# Single substitutions in a nanobody against MraZ

The starting design was a 123-residue nanobody (VHH) modelled against a helical surface and adjoining loops of MraZ, a transcriptional regulator from Gammaproteobacteria. All structures and binding effects described here were computed rather than measured.

Target sequence: MLFFRGINSINMDAKGRLAIPKRYRESIAEASENQLVATIDLHSPCLLIYTMDEWEVIERKLMSLPNMDPQARLVQRLLLGHASEMEMDGQGRVLLPSLLREHAKLEKEAILLGQGNKFELWSQEAWDASRPEMLDSASVGDVSESLSSLSL

Starting nanobody sequence: EVQLVESGGGLVQAGGSLRLFCAASGFTGDSNIDSWLRQAPGKRREWVALIINEWHIYYADSVKDRFTISRDNAKNTVSLQMNSLKPEDTAIYFCARLVIDLSGERGTAIQYWGQGTQVTVSS

Folding the sequences together gives this model.
Amino acid sequence: MLFFRGINSINMDAKGRLAIPKRYRESIAEASENQLVATIDLHSPCLLIYTMDEWEVIERKLMSLPNMDPQARLVQRLLLGHASEMEMDGQGRVLLPSLLREHAKLEKEAILLGQGNKFELWSQEAWDASRPEMLDSASVGDVSESLSSLSL
Amino acid sequence: EVQLVESGGGLVQAGGSLRLFCAASGFTGDSNIDSWLRQAPGKRREWVALIINEWHIYYADSVKDRFTISRDNAKNTVSLQMNSLKPEDTAIYFCARLVIDLSGERGTAIQYWGQGTQVTVSS
Repeated sequence: MLFFRGINSINMDAKGRLAIPKRYRESIAEASENQLVATIDLHSPCLLIYTMDEWEVIERKLMSLPNMDPQARLVQRLLLGHASEMEMDGQGRVLLPSLLREHAKLEKEAILLGQGNKFELWSQEAWDASRPEMLDSASVGDVSESLSSLSL
Repeated sequence: EVQLVESGGGLVQAGGSLRLFCAASGFTGDSNIDSWLRQAPGKRREWVALIINEWHIYYADSVKDRFTISRDNAKNTVSLQMNSLKPEDTAIYFCARLVIDLSGERGTAIQYWGQGTQVTVSS
């Protein structure tokens, strides 16, 4: 069972490669033989990165969506159309396609955030701009209700 | 309870401008696709504009370059700036939100609608 945690400051090289932090590499290798998939996030100005096995679950859910308006079909096409397979190399690096780098406005400095079954990849600028909003109670929703359901 | 409430409709002369607002409340998901549609008397409801994020904004050909959709996530509002209005833009304008949720065992897609706001463009 994959469960990625933590906030990592990372650097992207001029070719668009980034090194996955060492602490995640064994889990990625075991889960999917170093195969990852990156795509856009529909809500935040970041990329989503899944191991291949987790992406296949997401892909099946997308394909199973019931009768939908043409707008929902557009969302399917955007998520699947931006999906890019990547292989982590012997140095733990992946290569991000230029289209995805442009989408997230990625430069040298980036933040890789572990979020359970996936990573979020943010430009440093977008991360810094979004952090206050993430902590705002209006942006988080009803936190007290969530904490009540978790009180064991 | 989820709710979409439109405002900003009214009467305007041809060539004028209006700004519509859609206030969203009660939604808990983050994956929202927002759109404006309109229905003129005796006609089918037609799509006008759609916003997924800042890179994926789409317009019907009939309103392209005259209308601008925008979203303020902090205020949970969607707006439609309508410029250079023509009598054929007269319609009830509806805000719609599509919520896609992939967190459960199966994916879901649920469309929500506002009640509509009347826009009337006089010649």

Residues were numbered sequentially along each chain, without an antibody numbering scheme. In the binder's CDR1, Asp30 made a backbone hydrogen bond to target His43, and Ile33 rested on target Val75. In CDR2, Ile52, His56 and Tyr58 together covered target Leu42, Leu74 and Leu78, Glu54 formed a salt bridge with target Lys105, and Trp55 lay against target Pro45, His103 and Lys105. In CDR3, Leu98 met target Gln71 and Ala72, Ile100 met target Leu65 and Val75, and Leu102 met target Lys61 and Leu62. Binder Leu102 and Gly104 also made backbone hydrogen bonds to that lysine.

Each variant carried one binder substitution and was compared with the parent sequence, meaning the best design up to that point.

(1) The Y58V variant was predicted to be about as able to bind the target as the parent sequence. In CDR2, Tyr58 had leaned on target Leu74, whereas the shorter valine made no lasting contact. Binder Asp30 also lost its packing against target His43, while binder Gly107 gained a backbone hydrogen bond to target Ser64. The aromatic contact appeared dispensable, but the substitution was not carried forward.

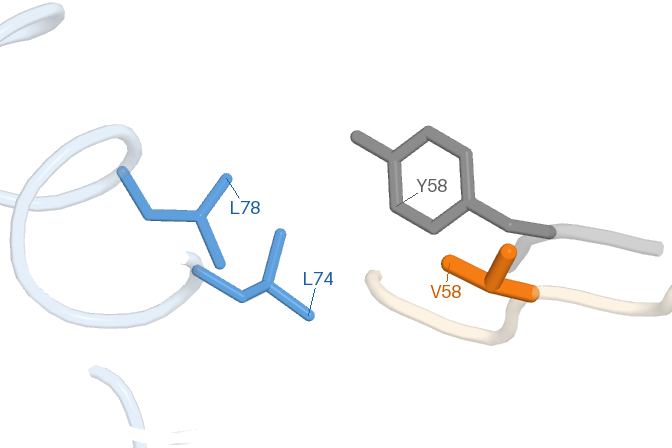
Y58V beside target Leu74 and Leu78, with the old side chain in gray, the new one in orange and target residues in blue. Only one of the repeated predictions is pictured each time, with dashes for its possible hydrogen bonds; the discussion ignores those that don't recur across predictions.

(2) On evaluation, Q111R gave stronger predicted binding than the parent sequence. In CDR3, Gln111 had only grazed target Asp69. Arginine formed a salt bridge with that aspartate and a hydrogen bond to target Gln71, so its reach and positive charge probably suited this polar patch. Binder Gly107 gained a backbone hydrogen bond to target Ser64 and binder Ala109 settled against target Pro66, although binder Leu98 lost contact with target Ala72. Q111R was retained.

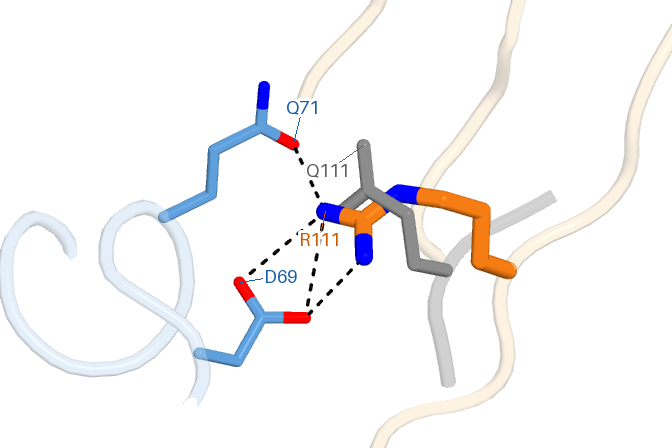
Q111R with target Asp69 and Gln71.

(3) The S103P variant was expected to bind far less tightly than the parent sequence. Ser103 in CDR3 had made only marginal contact with target Lys61, and the variant could not be placed reliably on the target. Proline restricts the backbone and lacks an amide hydrogen, so it may have distorted the stretch where binder Leu102 and Gly104 bonded to that lysine. Serine was kept.

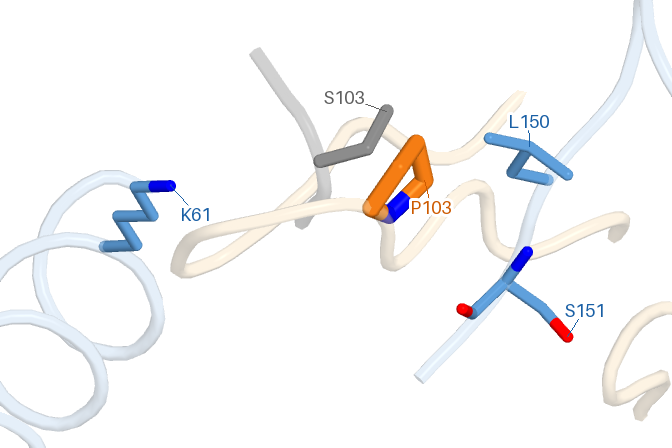
S103P, with the variant laid onto the parent's pose, beside target Lys61, Leu150 and Ser151.

(4) With I33V applied, modelled binding was essentially maintained. Ile33 in CDR1 had touched both Gln71 and Val75 of the target, and valine kept only the former, while binder Leu98 regained target Ala72. A slightly smaller branched, nonpolar side chain seemed adequate here. The parent sequence was unchanged.

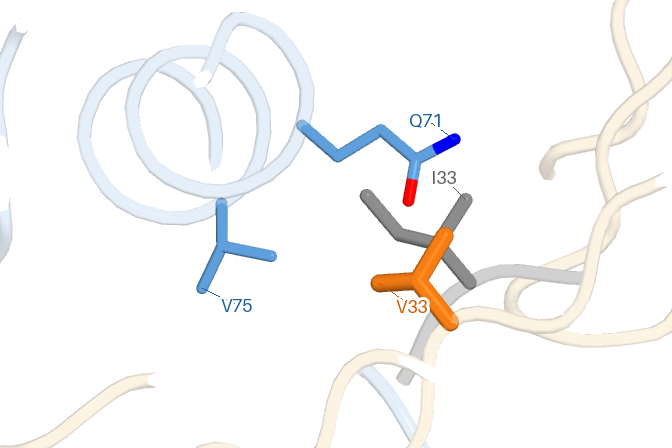
I33V with target Gln71 and Val75.

(5) Benchmarked against the parent sequence, the G107Y variant ranked far lower for predicted binding. Gly107 in CDR3 had made a backbone hydrogen bond to target Ser64, but with tyrosine no dependable binding arrangement emerged. The loop may have needed glycine's backbone freedom, or lacked room for a ring so close to the target. The substitution was discarded.

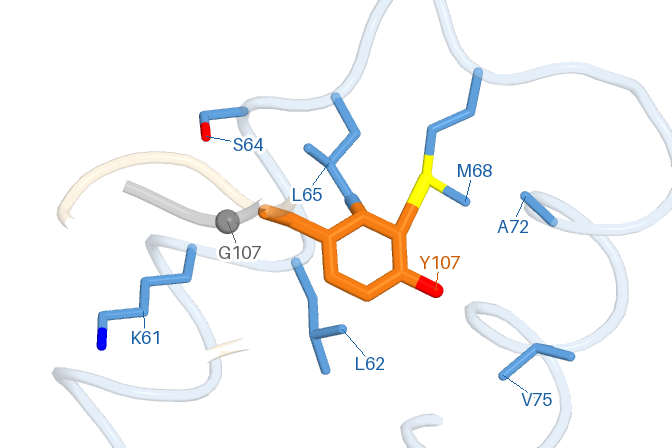
G107Y with target Lys61, Leu62, Ser64, Leu65, Met68, Ala72 and Val75.

(6) L98F was computed to be unfavorable for binding. Leu98 in CDR3 had rested on target Gln71, and phenylalanine spread over target Asp69, Gln71 and Ala72, while binder Trp55 picked up target Ser44. These added contacts did not explain the decline, though a rigid ring may have fitted this largely polar patch less well. Leucine was kept.

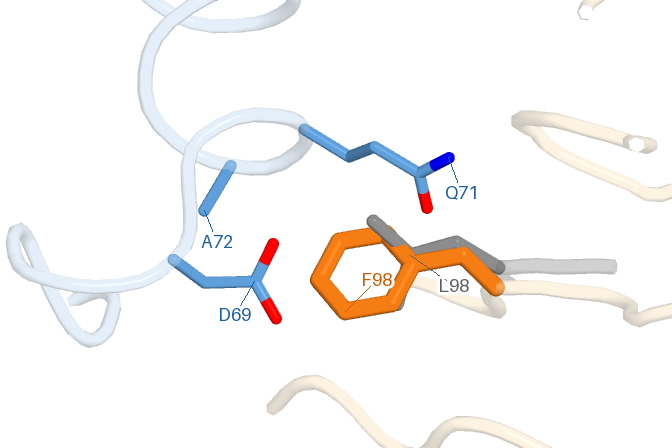
L98F with target Asp69, Gln71 and Ala72.

(7) The N53S variant was predicted to be better able to bind the target. Asn53 in CDR2 had only brushed target Asp41 and Leu42. Serine hydrogen-bonded to the backbone of target Leu42 and sat against target His43, suggesting that a compact hydroxyl side chain fitted closer to this loop. Binder Leu50, Trp55 and His56 gained contacts with target Leu74, Ser44 and Leu42, respectively, while binder Asp30, Ile52 and Trp55 lost their respective packing against target His43, Leu74 and His103. N53S was carried forward.

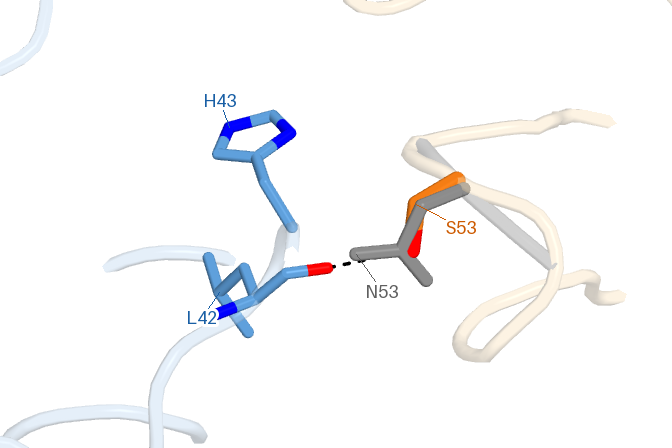
N53S, with the previous binder laid onto the new pose, beside target Leu42 and His43.

(8) When D101T was evaluated, predicted binding was about as strong as that of the parent sequence. Neither aspartate nor threonine at this CDR3 position held a stable contact with the target, which probably explained why removing the charge mattered little. Aspartate stayed in place.

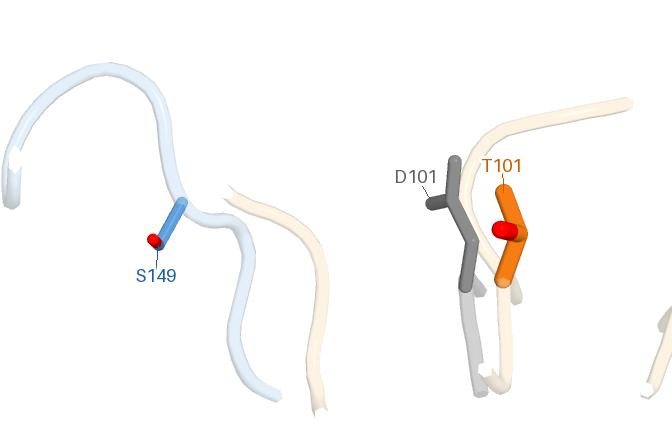
D101T with target Ser149.

(9) The S31I variant was expected to bind far more tightly than the parent sequence. Ser31 in CDR1 had scarcely reached target His43, whereas isoleucine lay against target Leu42 and Val75. The backbone hydrogen bond from binder Asp30 to target His43 also reappeared. The gain plausibly came from covering hydrophobic surface that the small, polar serine had left unused. S31I joined the parent sequence.

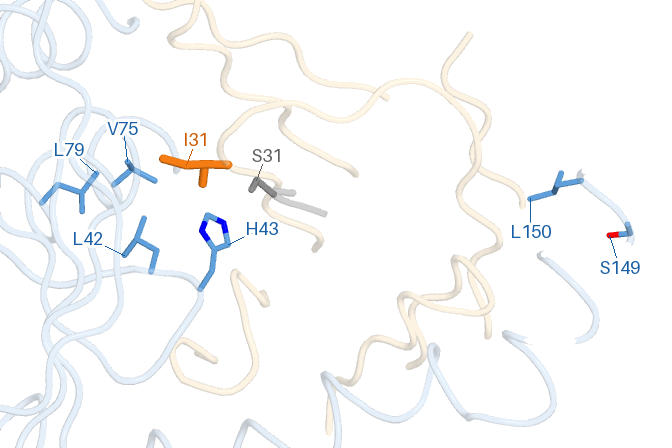
S31I with target Leu42, His43, Val75, Leu79, Ser149 and Leu150.

(10) With I33N applied, modelled binding was reduced. Binder Ile33 had fitted against target Gln71 and Val75, and asparagine only skimmed both. Binder Arg111 lost its hydrogen bond to target Gln71, and contact with target Leu74 passed from binder Leu50 to Ile52. Since valine had been tolerated, nonpolar character seemed to matter more here than exact size. Isoleucine was kept.

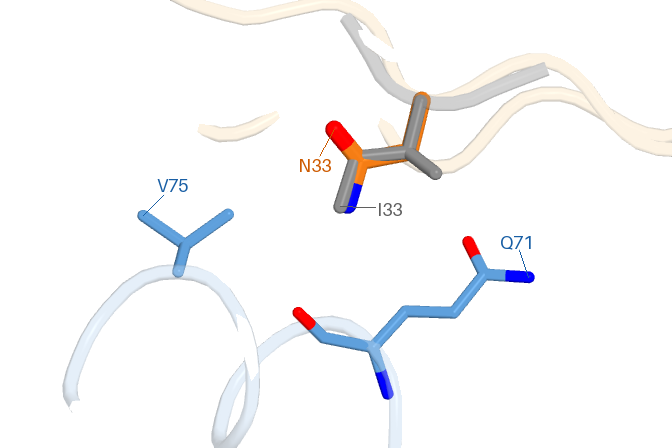
I33N with target Gln71 and Val75.

(11) Compared with the parent sequence, the I100N variant ranked far lower for predicted binding. Ile100 in CDR3 had bridged target Leu65 and Val75, whereas asparagine made only glancing contact with these residues and target Ala72. A polar amide was probably a poor match for this hydrophobic patch, which offered little to replace its hydrogen bonds with water. The substitution was dropped.

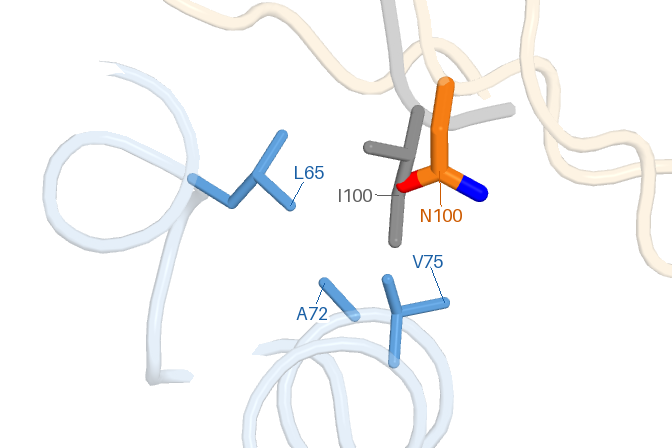
I100N with target Leu65, Ala72 and Val75.

(12) W55Q was unfavorable for computed binding. Trp55 in CDR2 had stretched across target His43, Ser44 and Pro45. Glutamine kept only the proline contact and added a hydrogen bond to target His103, which apparently did not compensate for the broad surface of the indole ring. Tryptophan was kept.

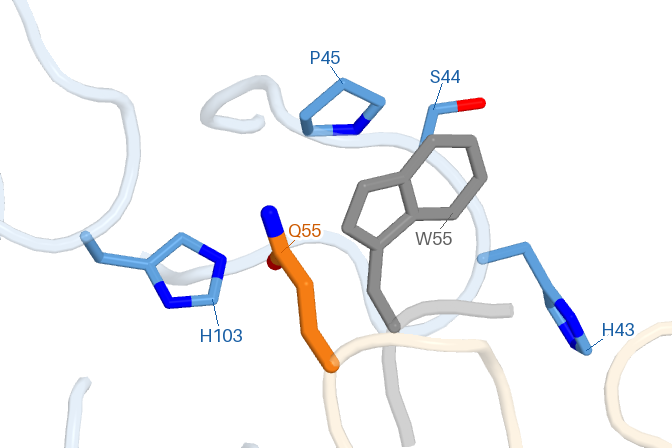
W55Q with target His43, Ser44, Pro45 and His103.

(13) The R106T variant was predicted to be about as able to bind as the parent sequence. Arginine and threonine at this CDR3 position both made only fringe contact with target Lys61 and Ser64, so neither length nor charge appeared important. The substitution was not adopted.

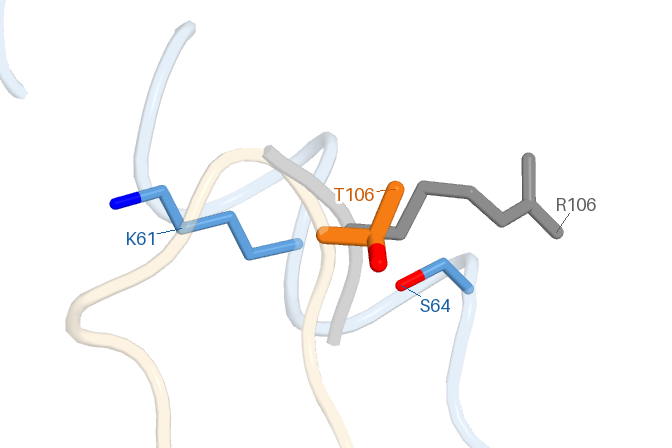
R106T with target Lys61 and Ser64.

(14) Evaluation of S53D gave weaker predicted binding than the parent sequence. Binder Ser53 had bonded to the backbone of target Leu42 and touched target His43, whereas aspartate only grazed target Asp41 and Leu42. Binder Ser35 lost a hydrogen bond to target Gln71, binder Trp55 exchanged target His43 for His103, and binder Ile52 replaced Leu50 against target Leu74. Aspartate thus resembled the original asparagine, implicating size and hydrogen-bond geometry more than charge alone. Serine was kept.

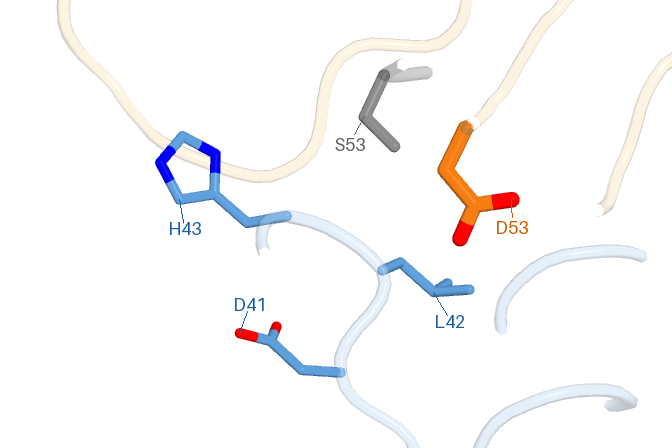
S53D with target Asp41, Leu42 and His43.

(15) The S103Q variant was expected to bind about as well as the parent sequence. Like serine, glutamine at this CDR3 position hardly engaged target Lys61. Tolerance of a larger side chain supported the inference that proline had acted through the backbone. The parent sequence was unchanged.

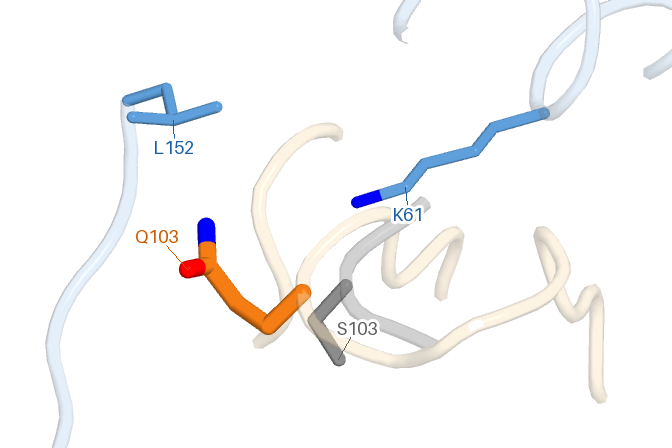
S103Q with target Lys61 and Leu152.

The best design overall combined Q111R, N53S and S31I. It ranked far above the starting design for predicted binding, and its interface was modelled with confidence.

Final nanobody sequence: EVQLVESGGGLVQAGGSLRLFCAASGFTGDINIDSWLRQAPGKRREWVALIISEWHIYYADSVKDRFTISRDNAKNTVSLQMNSLKPEDTAIYFCARLVIDLSGERGTAIRYWGQGTQVTVSS

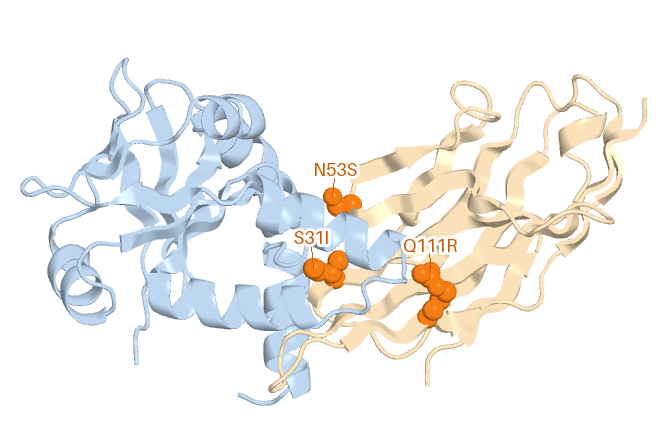
The whole final complex, with the target in pale blue, the binder in pale orange and the side chains that differ from the start as orange spheres.

Overall, the predictions favored branched, nonpolar side chains over the target's hydrophobic surface at Leu42, Leu65 and Val75: isoleucine at binder positions 31 and 100, and isoleucine or valine at 33. Along the target loop from Leu42 to Pro45, they favored a small hydrogen-bonding serine at binder position 53 and a broad aromatic tryptophan at 55. Opposite target Asp69 and Gln71, they favored a long, positively charged arginine at binder position 111. Binder positions 58, 101 and 106 tolerated the substitutions tried, and 103 accepted glutamine. The predictions argued against giving the binder a polar asparagine at 33 or 100, asparagine or aspartate at 53, glutamine at 55 or phenylalanine at 98, and strongly against proline at 103 or a bulky tyrosine in place of Gly107, both of which probably disturbed the fit of CDR3.